Side-chain replacements in a minibinder for an anti-sigma factor antagonist

The target is the anti-sigma factor antagonist from Candidatus Schekmanbacteria.

Target sequence: MEELNKIKKSKQGIFSIVSVSDAIVEDVASEFQKAVSESLERGEVKIILDLTSVPFISSKGLEILLEMHKESQKKGGGIKIASPSEICVDIFYATHLANSLEIYSDIESARRSFL

Starting binder sequence: MSRRLRRRLEARKREFLERLREDARREAARRGLEVDSERFRRLFEEAMARVARILDKLMDLVPSEEEYVSRLEAIYGADMRIILVEVASD

Predicted starting complex, target first:
Amino acid sequence: MEELNKIKKSKQGIFSIVSVSDAIVEDVASEFQKAVSESLERGEVKIILDLTSVPFISSKGLEILLEMHKESQKKGGGIKIASPSEICVDIFYATHLANSLEIYSDIESARRSFL
Amino acid sequence: MSRRLRRRLEARKREFLERLREDARREAARRGLEVDSERFRRLFEEAMARVARILDKLMDLVPSEEEYVSRLEAIYGADMRIILVEVASD
């Protein structure tokens, strides 16, 4: 309850890094939404979503991701994707969500794209 | 992965694709697409093939039939979107 076991947040300069350590389904998707919403409330609108340890993302996860990305953009930022798994990349491209999301091979590349 | 597990996962994939095919065609028709046209049939089969490939890759991520079924249900909406976006493209 008090601690997010699957979601970790950190800062690197002006960016908020949100790392997820499990498949983005059901409860994990809800905790991801909460974590991003909290960052946006603090004015941390430039967000890197670290998917290094995320083997899968559900339809609910995709909906939440896009919703949070749009909210971040309205506040002058956005969510950039780092290190997605092969299946997550396939899903992003086949659903045409890659047209709305910037996808990078690692966090450093995503960080540089904000500069 | 064992041959027996692979065969069970293939059966579950086949069942899921049959259901998805029916639902997606019905939804496309409901949206006013010409579901009997040659263009629709080609795009629809290409989209179904892309979904099948994703489901094949998903087999490598699961330790059991039960987990595979759970993941199939979790991706259903994304798979529907894959099909509907493709068949509606110009």
């Amino acid at each position: 309850m008090e601690e997010l076991n699957k979601i970790k947040k950190s800062k690197q300069g002006i960016f908020s890094i949100v790392s997820v350590s499990d498949a983005i389904v059901e409860d994990v998707a809800s905790e991801f939404q909460k974590a991003v919403s909290e960052s946006l409330e603090r004015g941390e609108v430039k967000i890197i979503l670290d998917l290094t340890s995320v083997p899968f993302i559900s339809s609910k996860g995709l909906e939440i991701l896009l919703e949070m990305h749009k909210e971040s953009q309205k506040k002058g930022g956005g969510i950039k994707i780092a290190s997605p798994s092969e299946i997550c990349v396939d899903i992003f491209y086949a659903t045409h969500l890659a047209n709305s999301l910037e996808i990078y091979s690692d966090i450093e590349s995503a960080r540089r794209s904000f500069l | 992965m064992s041959r027996r597990l692979r065969r069970r996962l293939e059966a579950r994939k086949r069942e899921f694709l049959e259901r998805l095919r029916e639902d997606a065609r019905r939804e496309a028709a409901r949206r006013g697409l010409e579901v009997d046209s040659e263009r629709f049939r080609r795009l629809f089969e290409e989209a179904m093939a892309r979904v099948a490939r994703i489901l094949d890759k998903l087999m490598d991520l699961v330790p059991s039939e039960e987990e595979y079924v759970s993941r199939l249900e979790a991706i259903y909406g994304a798979d529907m979107r894959i099909i509907l976006v493709e068949v509606a493209s110009d």

Every structure and effect on binding described here comes from computation, not from measurement.

1. What happens when the starting binder receives K57F in helix 2 and A78T in helix 3? Result: The predicted effect is negative. In the parent, K57 forms salt bridges with target E86 and D90, and A78 hydrogen-bonds through its backbone to target S59. The new design cannot be placed reliably. Phenylalanine cannot form salt bridges, a plausible cost, but threonine may also contribute.

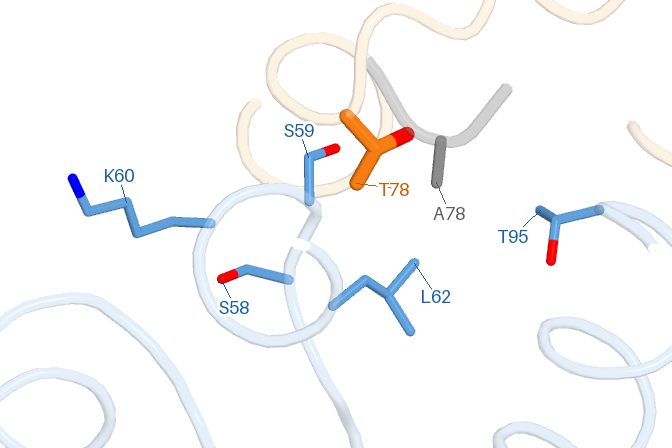
A78T laid onto the parent's pose near target S58, S59 and T95, with the old side chain gray, the new one orange and target residues blue. Throughout, dashed lines are the polar contacts of just the one model drawn; a bond that most other predictions lack is treated as absent in the text.

2. How does V85T, in binder helix 3, compare? Result: It scores above the parent and is carried forward. Both side chains rest against target H96, while binder I54 gains target I91 and binder A74 loses target F56. Threonine keeps valine's shape and adds a hydroxyl, which may suit a polar histidine neighbor.

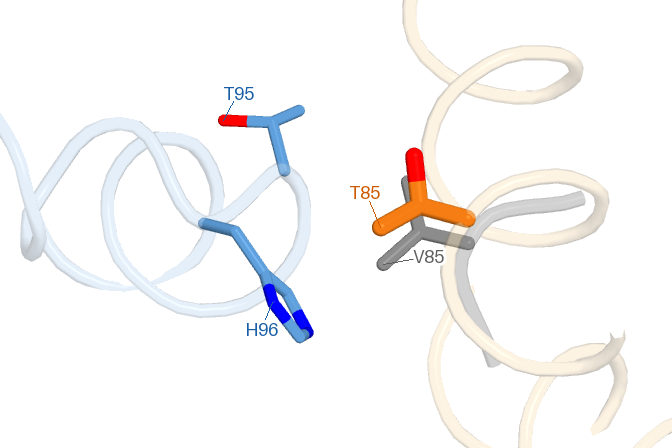
V85T beside target T95 and H96.

3. What do R71D and Y76A do together in helix 3? Result: The pair is computed to be strongly unfavorable. Binder R71 lies against target F56 in the parent, and Y76 only grazes target S59. No dependable binding mode emerges afterward. A short, charged aspartate probably covers the aromatic ring poorly, though removing the tyrosine could also matter.

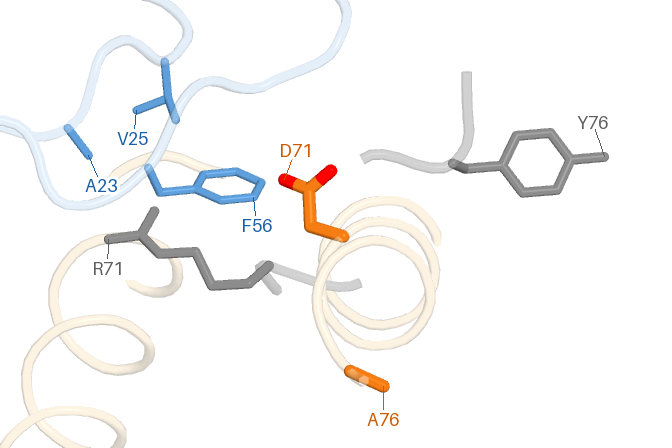
R71D and Y76A, with target A23, V25 and F56.

4. How does the binder respond to A78V with R81L, both in helix 3? Result: The predicted effect is strongly positive, and this design becomes the parent. A78 touches and hydrogen-bonds to target S59, whereas V78 packs against target S58 and I91. R81 hydrogen-bonds to the backbone of target T95 and touches L97, whereas L81 packs on T95. Binder I54 and L61 lose some packing as K57 and A74 gain some. Better nonpolar filling may outweigh the lost hydrogen bonds, but neither replacement can be credited alone.

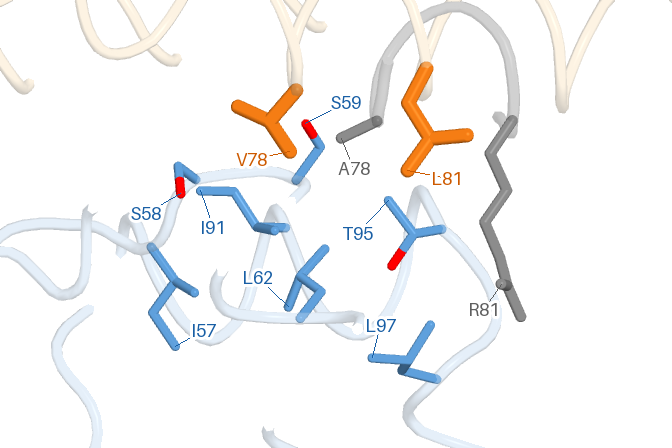
A78V and R81L among target S58, S59, I91, T95 and L97.

5. What follows from I54S and L61F in helix 2? Result: The design scores far below the parent. There, binder I54 packs against target D90, and L61 brushes target P55 and I87. With the replacements, the binder's placement is uncertain. Serine may leave a gap, or phenylalanine may crowd its neighbors.

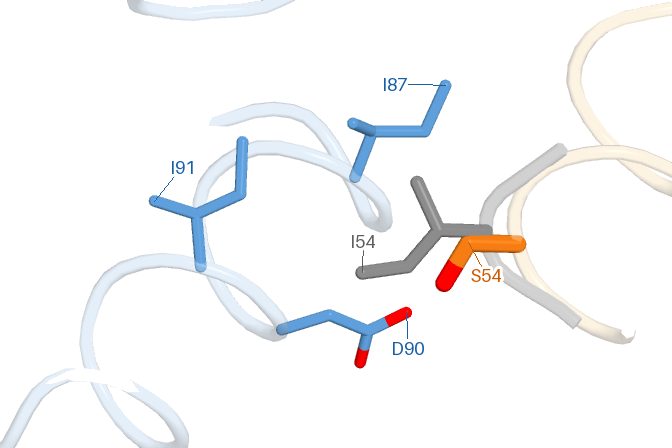
I54S laid onto the parent's pose near target I87, D90 and I91.

6. Does R53K, which keeps a positive charge in helix 2, make a difference? Result: It is computed to be highly unfavorable. Neither side chain makes lasting contact with the target, so the contacts leave this drop unexplained.

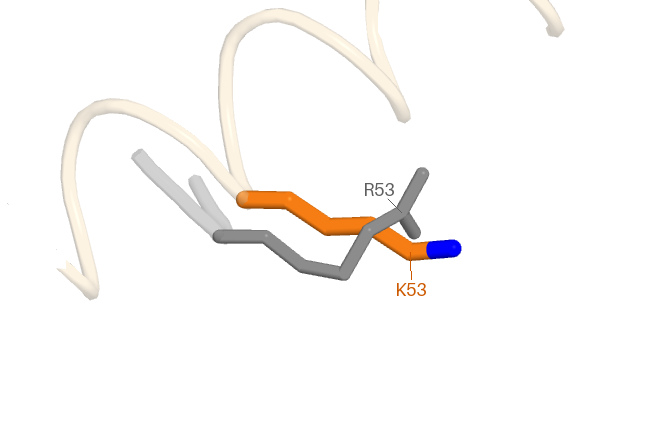
R53K, with no target residue close enough to draw.

7. What about I54K in helix 2 with G77D in helix 3? Result: The predicted effect is large and negative. In the parent, binder I54 meets target D90 and G77 skims target S59. Lysine might seem a natural partner for D90, but the model finds no convincing arrangement. Either new charge could be hard to accommodate near the interface.

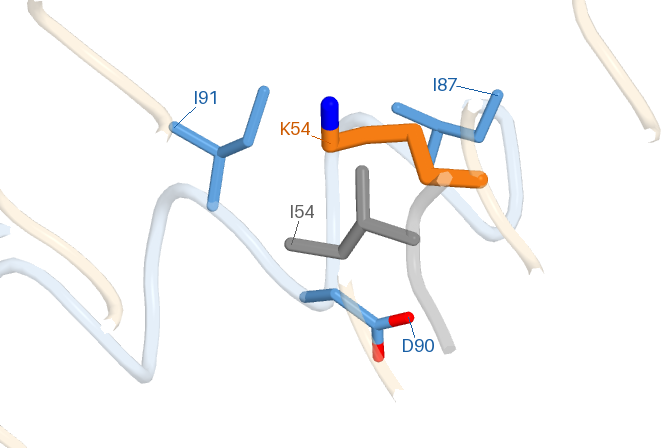
I54K near target I87, D90 and I91.

8. How does the binder fare with E86A in its own helix 3? Result: The replacement is computed to be favorable and is kept. Neither residue touches the target consistently, so contacts offer no explanation. Alanine may stabilize the helix, or removing a negative charge may help near the target's acidic residues.

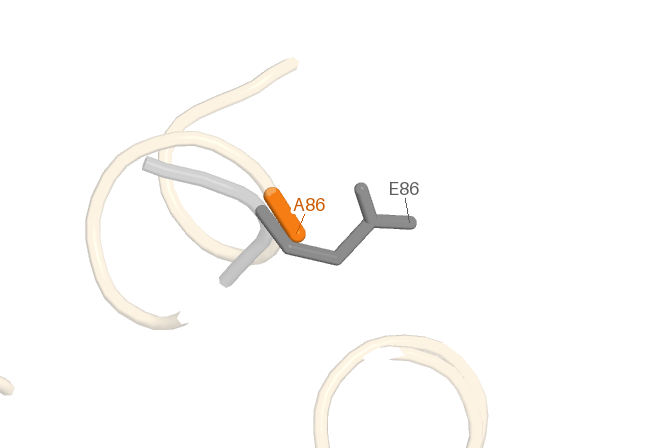
Binder E86A, with no target residue within drawing range.

9. What comes of V78I with L81V in helix 3? Result: This design scores well below the parent. V78 sits against target S58, S59 and I91. I78 keeps S59 and I91, trades S58 for L62, and adds a backbone hydrogen bond to S59. V81 touches target T95, as leucine does. The added contacts bring no predicted benefit, perhaps because isoleucine is too bulky or valine too short.

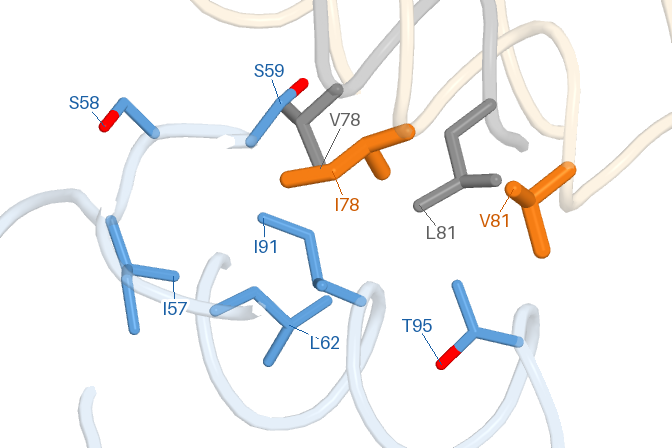
V78I and L81V among target S58, S59, L62, I91 and T95.

10. What happens when L81R restores the original arginine and A88E joins it in helix 3? Result: The predicted effect is sharply negative. R81 keeps leucine's contact with target T95 and also reaches L97, while position 88 stays clear of the target. Binder G77 and V78 gain backbone hydrogen bonds to target S59. A preference for nonpolar leucine at 81 would agree with design 4, although the glutamate may share responsibility.

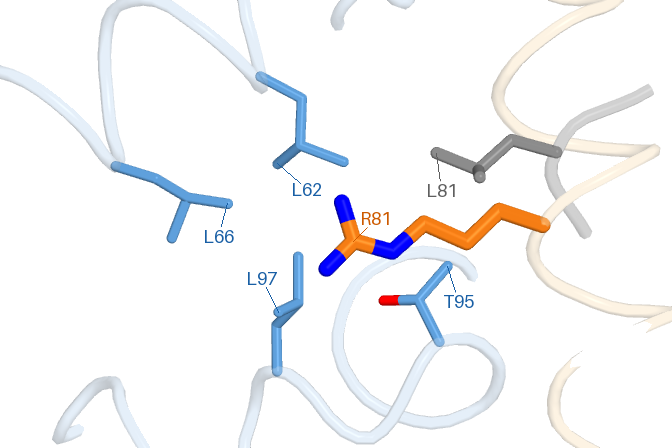
L81R near target L62, L66, T95 and L97.

11. How does V78L, in helix 3, do by itself? Result: It scores far below the parent. Valine nestles against target S58, S59 and I91, but the leucine design has no well-defined position on the target. Together with design 9, this suggests a tight space with little room beyond valine.

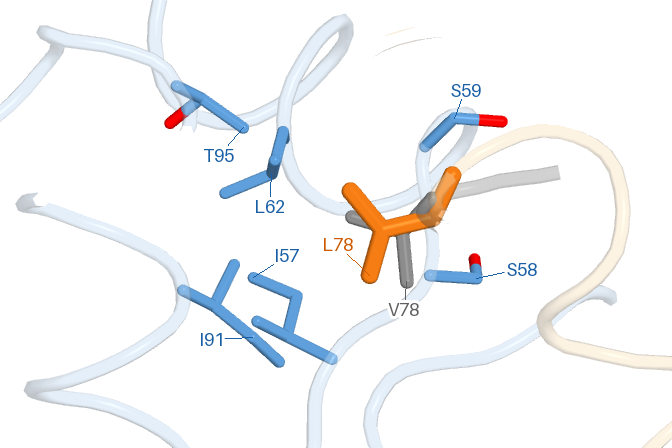
V78L among target S58, S59, L62 and I91.

12. What is the effect of E67R and R71W in helix 3? Result: The predicted effect is positive, making this the new parent. R71 contacts target F56, while W71 covers both F56 and P55, and binder A74 gains target V25. Position 67 makes no persistent target contact either way. Tryptophan's broad ring plausibly suits the proline and phenylalanine, but the charge reversal at 67 could also help.

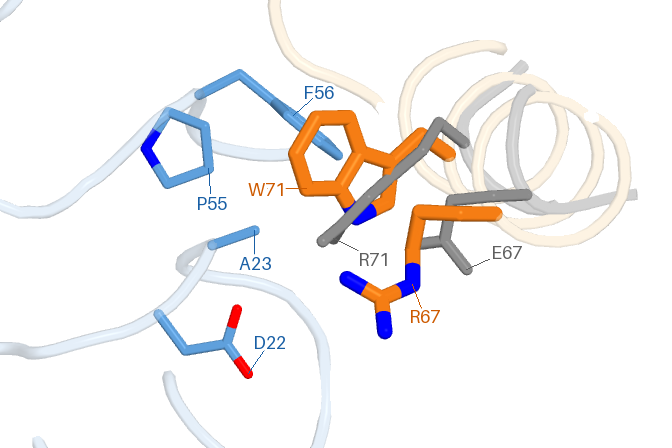
R71W and E67R, with target D22, A23, P55 and F56.

13. Does shortening a helix 3 side chain through I75V matter? Result: The design scores about level with the parent, which is retained. Valine packs on target F56 as isoleucine does, although binder A74 loses target V25. Either branched, nonpolar residue seems adequate.

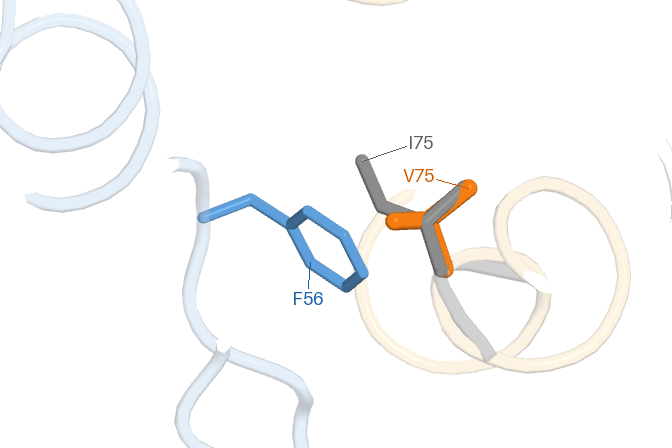
I75V beside target F56.

14. What does the charge reversal E73R do in helix 3? Result: The predicted effect is neutral, and the parent stands. Neither side chain engages the target steadily, which fits the lack of change.

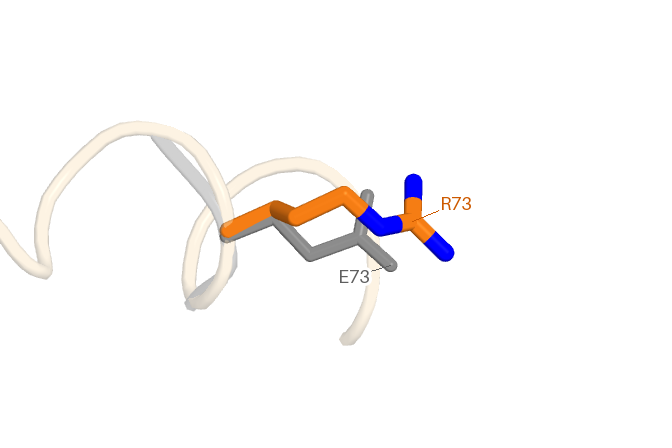
E73R, with no target residue near enough to show.

15. How do L81I and T85A fare together in helix 3? Result: They are computed to be unfavorable. Isoleucine preserves leucine's contact with target T95. T85 packs against target H96, but A85 only brushes H96 and A94. Weaker packing there is a likely cost, though isoleucine's different branching may also count.

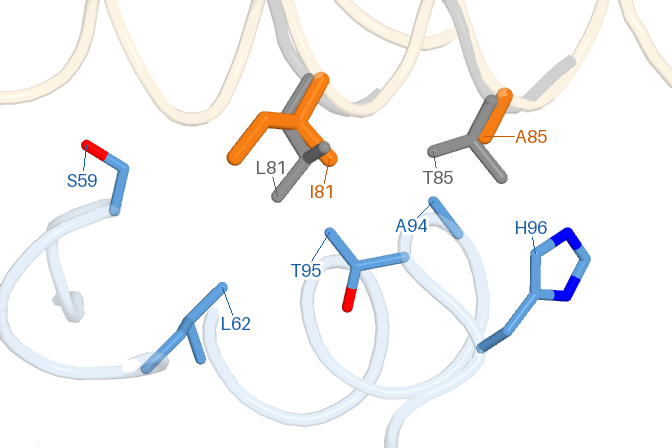
L81I and T85A near target A94, T95 and H96.

16. What does I54M change in helix 2? Result: The design scores about the same as the parent and is not adopted. Isoleucine contacts target D90, while methionine lies against target I87 and I91 instead. A sizable nonpolar residue apparently serves in either arrangement, unlike the serine and lysine in the paired replacements of designs 5 and 7.

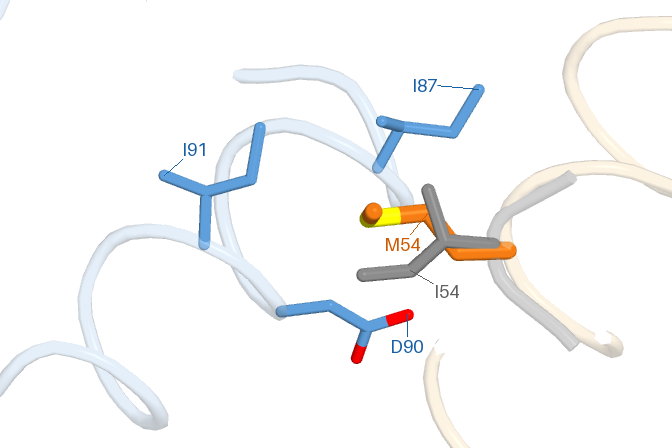
I54M near target I87, D90 and I91.

17. What do G77L and I82M do in helix 3? Result: The pair is computed to be markedly unfavorable. Like glycine, L77 hardly meets target S59. M82 keeps isoleucine's contact with target A94 and adds I91, but binder V78 loses I91 and binder I54 loses target D90. Methionine may displace the valine, or added bulk at 77 may disturb the fit, as it may in design 7.

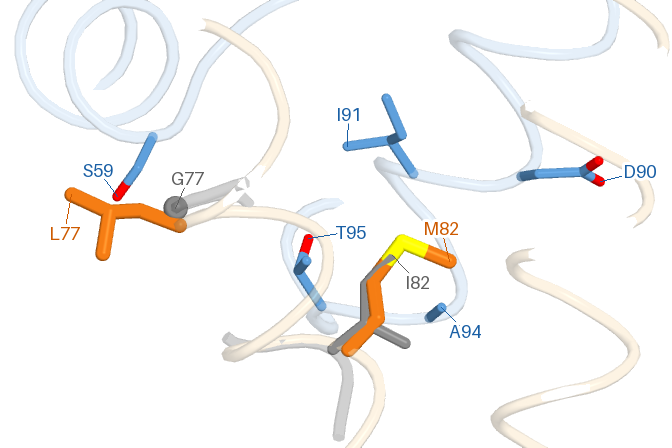
I82M and G77L near target S59, D90, I91 and A94.

The best overall is design 12, which carries E67R, R71W, A78V, R81L, V85T and E86A. It scores far above the starting binder, and its interface is modelled with confidence.

Final binder sequence: MSRRLRRRLEARKREFLERLREDARREAARRGLEVDSERFRRLFEEAMARVARILDKLMDLVPSEERYVSWLEAIYGVDMLIILTAVASD

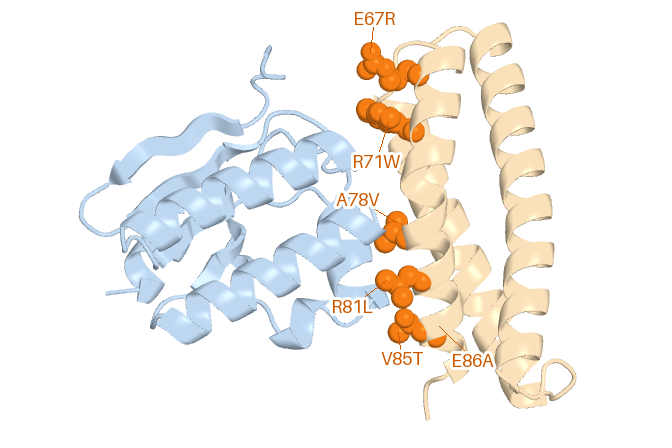
The final complex, with the target pale blue, the binder pale orange and the side chains that differ from the start as orange spheres.

The predictions favor a largely nonpolar face on binder helices 2 and 3, with charged support at the side. Target P55 and F56 are covered by binder L58, L61, W71, A74 and I75, with valine equally acceptable at 75. Compact valine suits binder position 78, against target S58, S59 and I91. Farther along, the favored arrangement puts binder L81 on target T95, I82 on A94 and T85 on H96. In helix 2, it places isoleucine or methionine at 54 near target I87, D90 and I91, with binder K57 bridging to target E86 and D90.

The predictions argue against leucine at binder position 78 and lysine at 53, each tested alone. Less certainly, since the evidence comes from pairs, they discourage polar residues at 54, losing the charge at 57, aspartate at 71, enlarging G77, and replacing L81, I82 or T85. Extra contacts do not by themselves improve predicted binding, and side chains that fit the available space appear to matter more.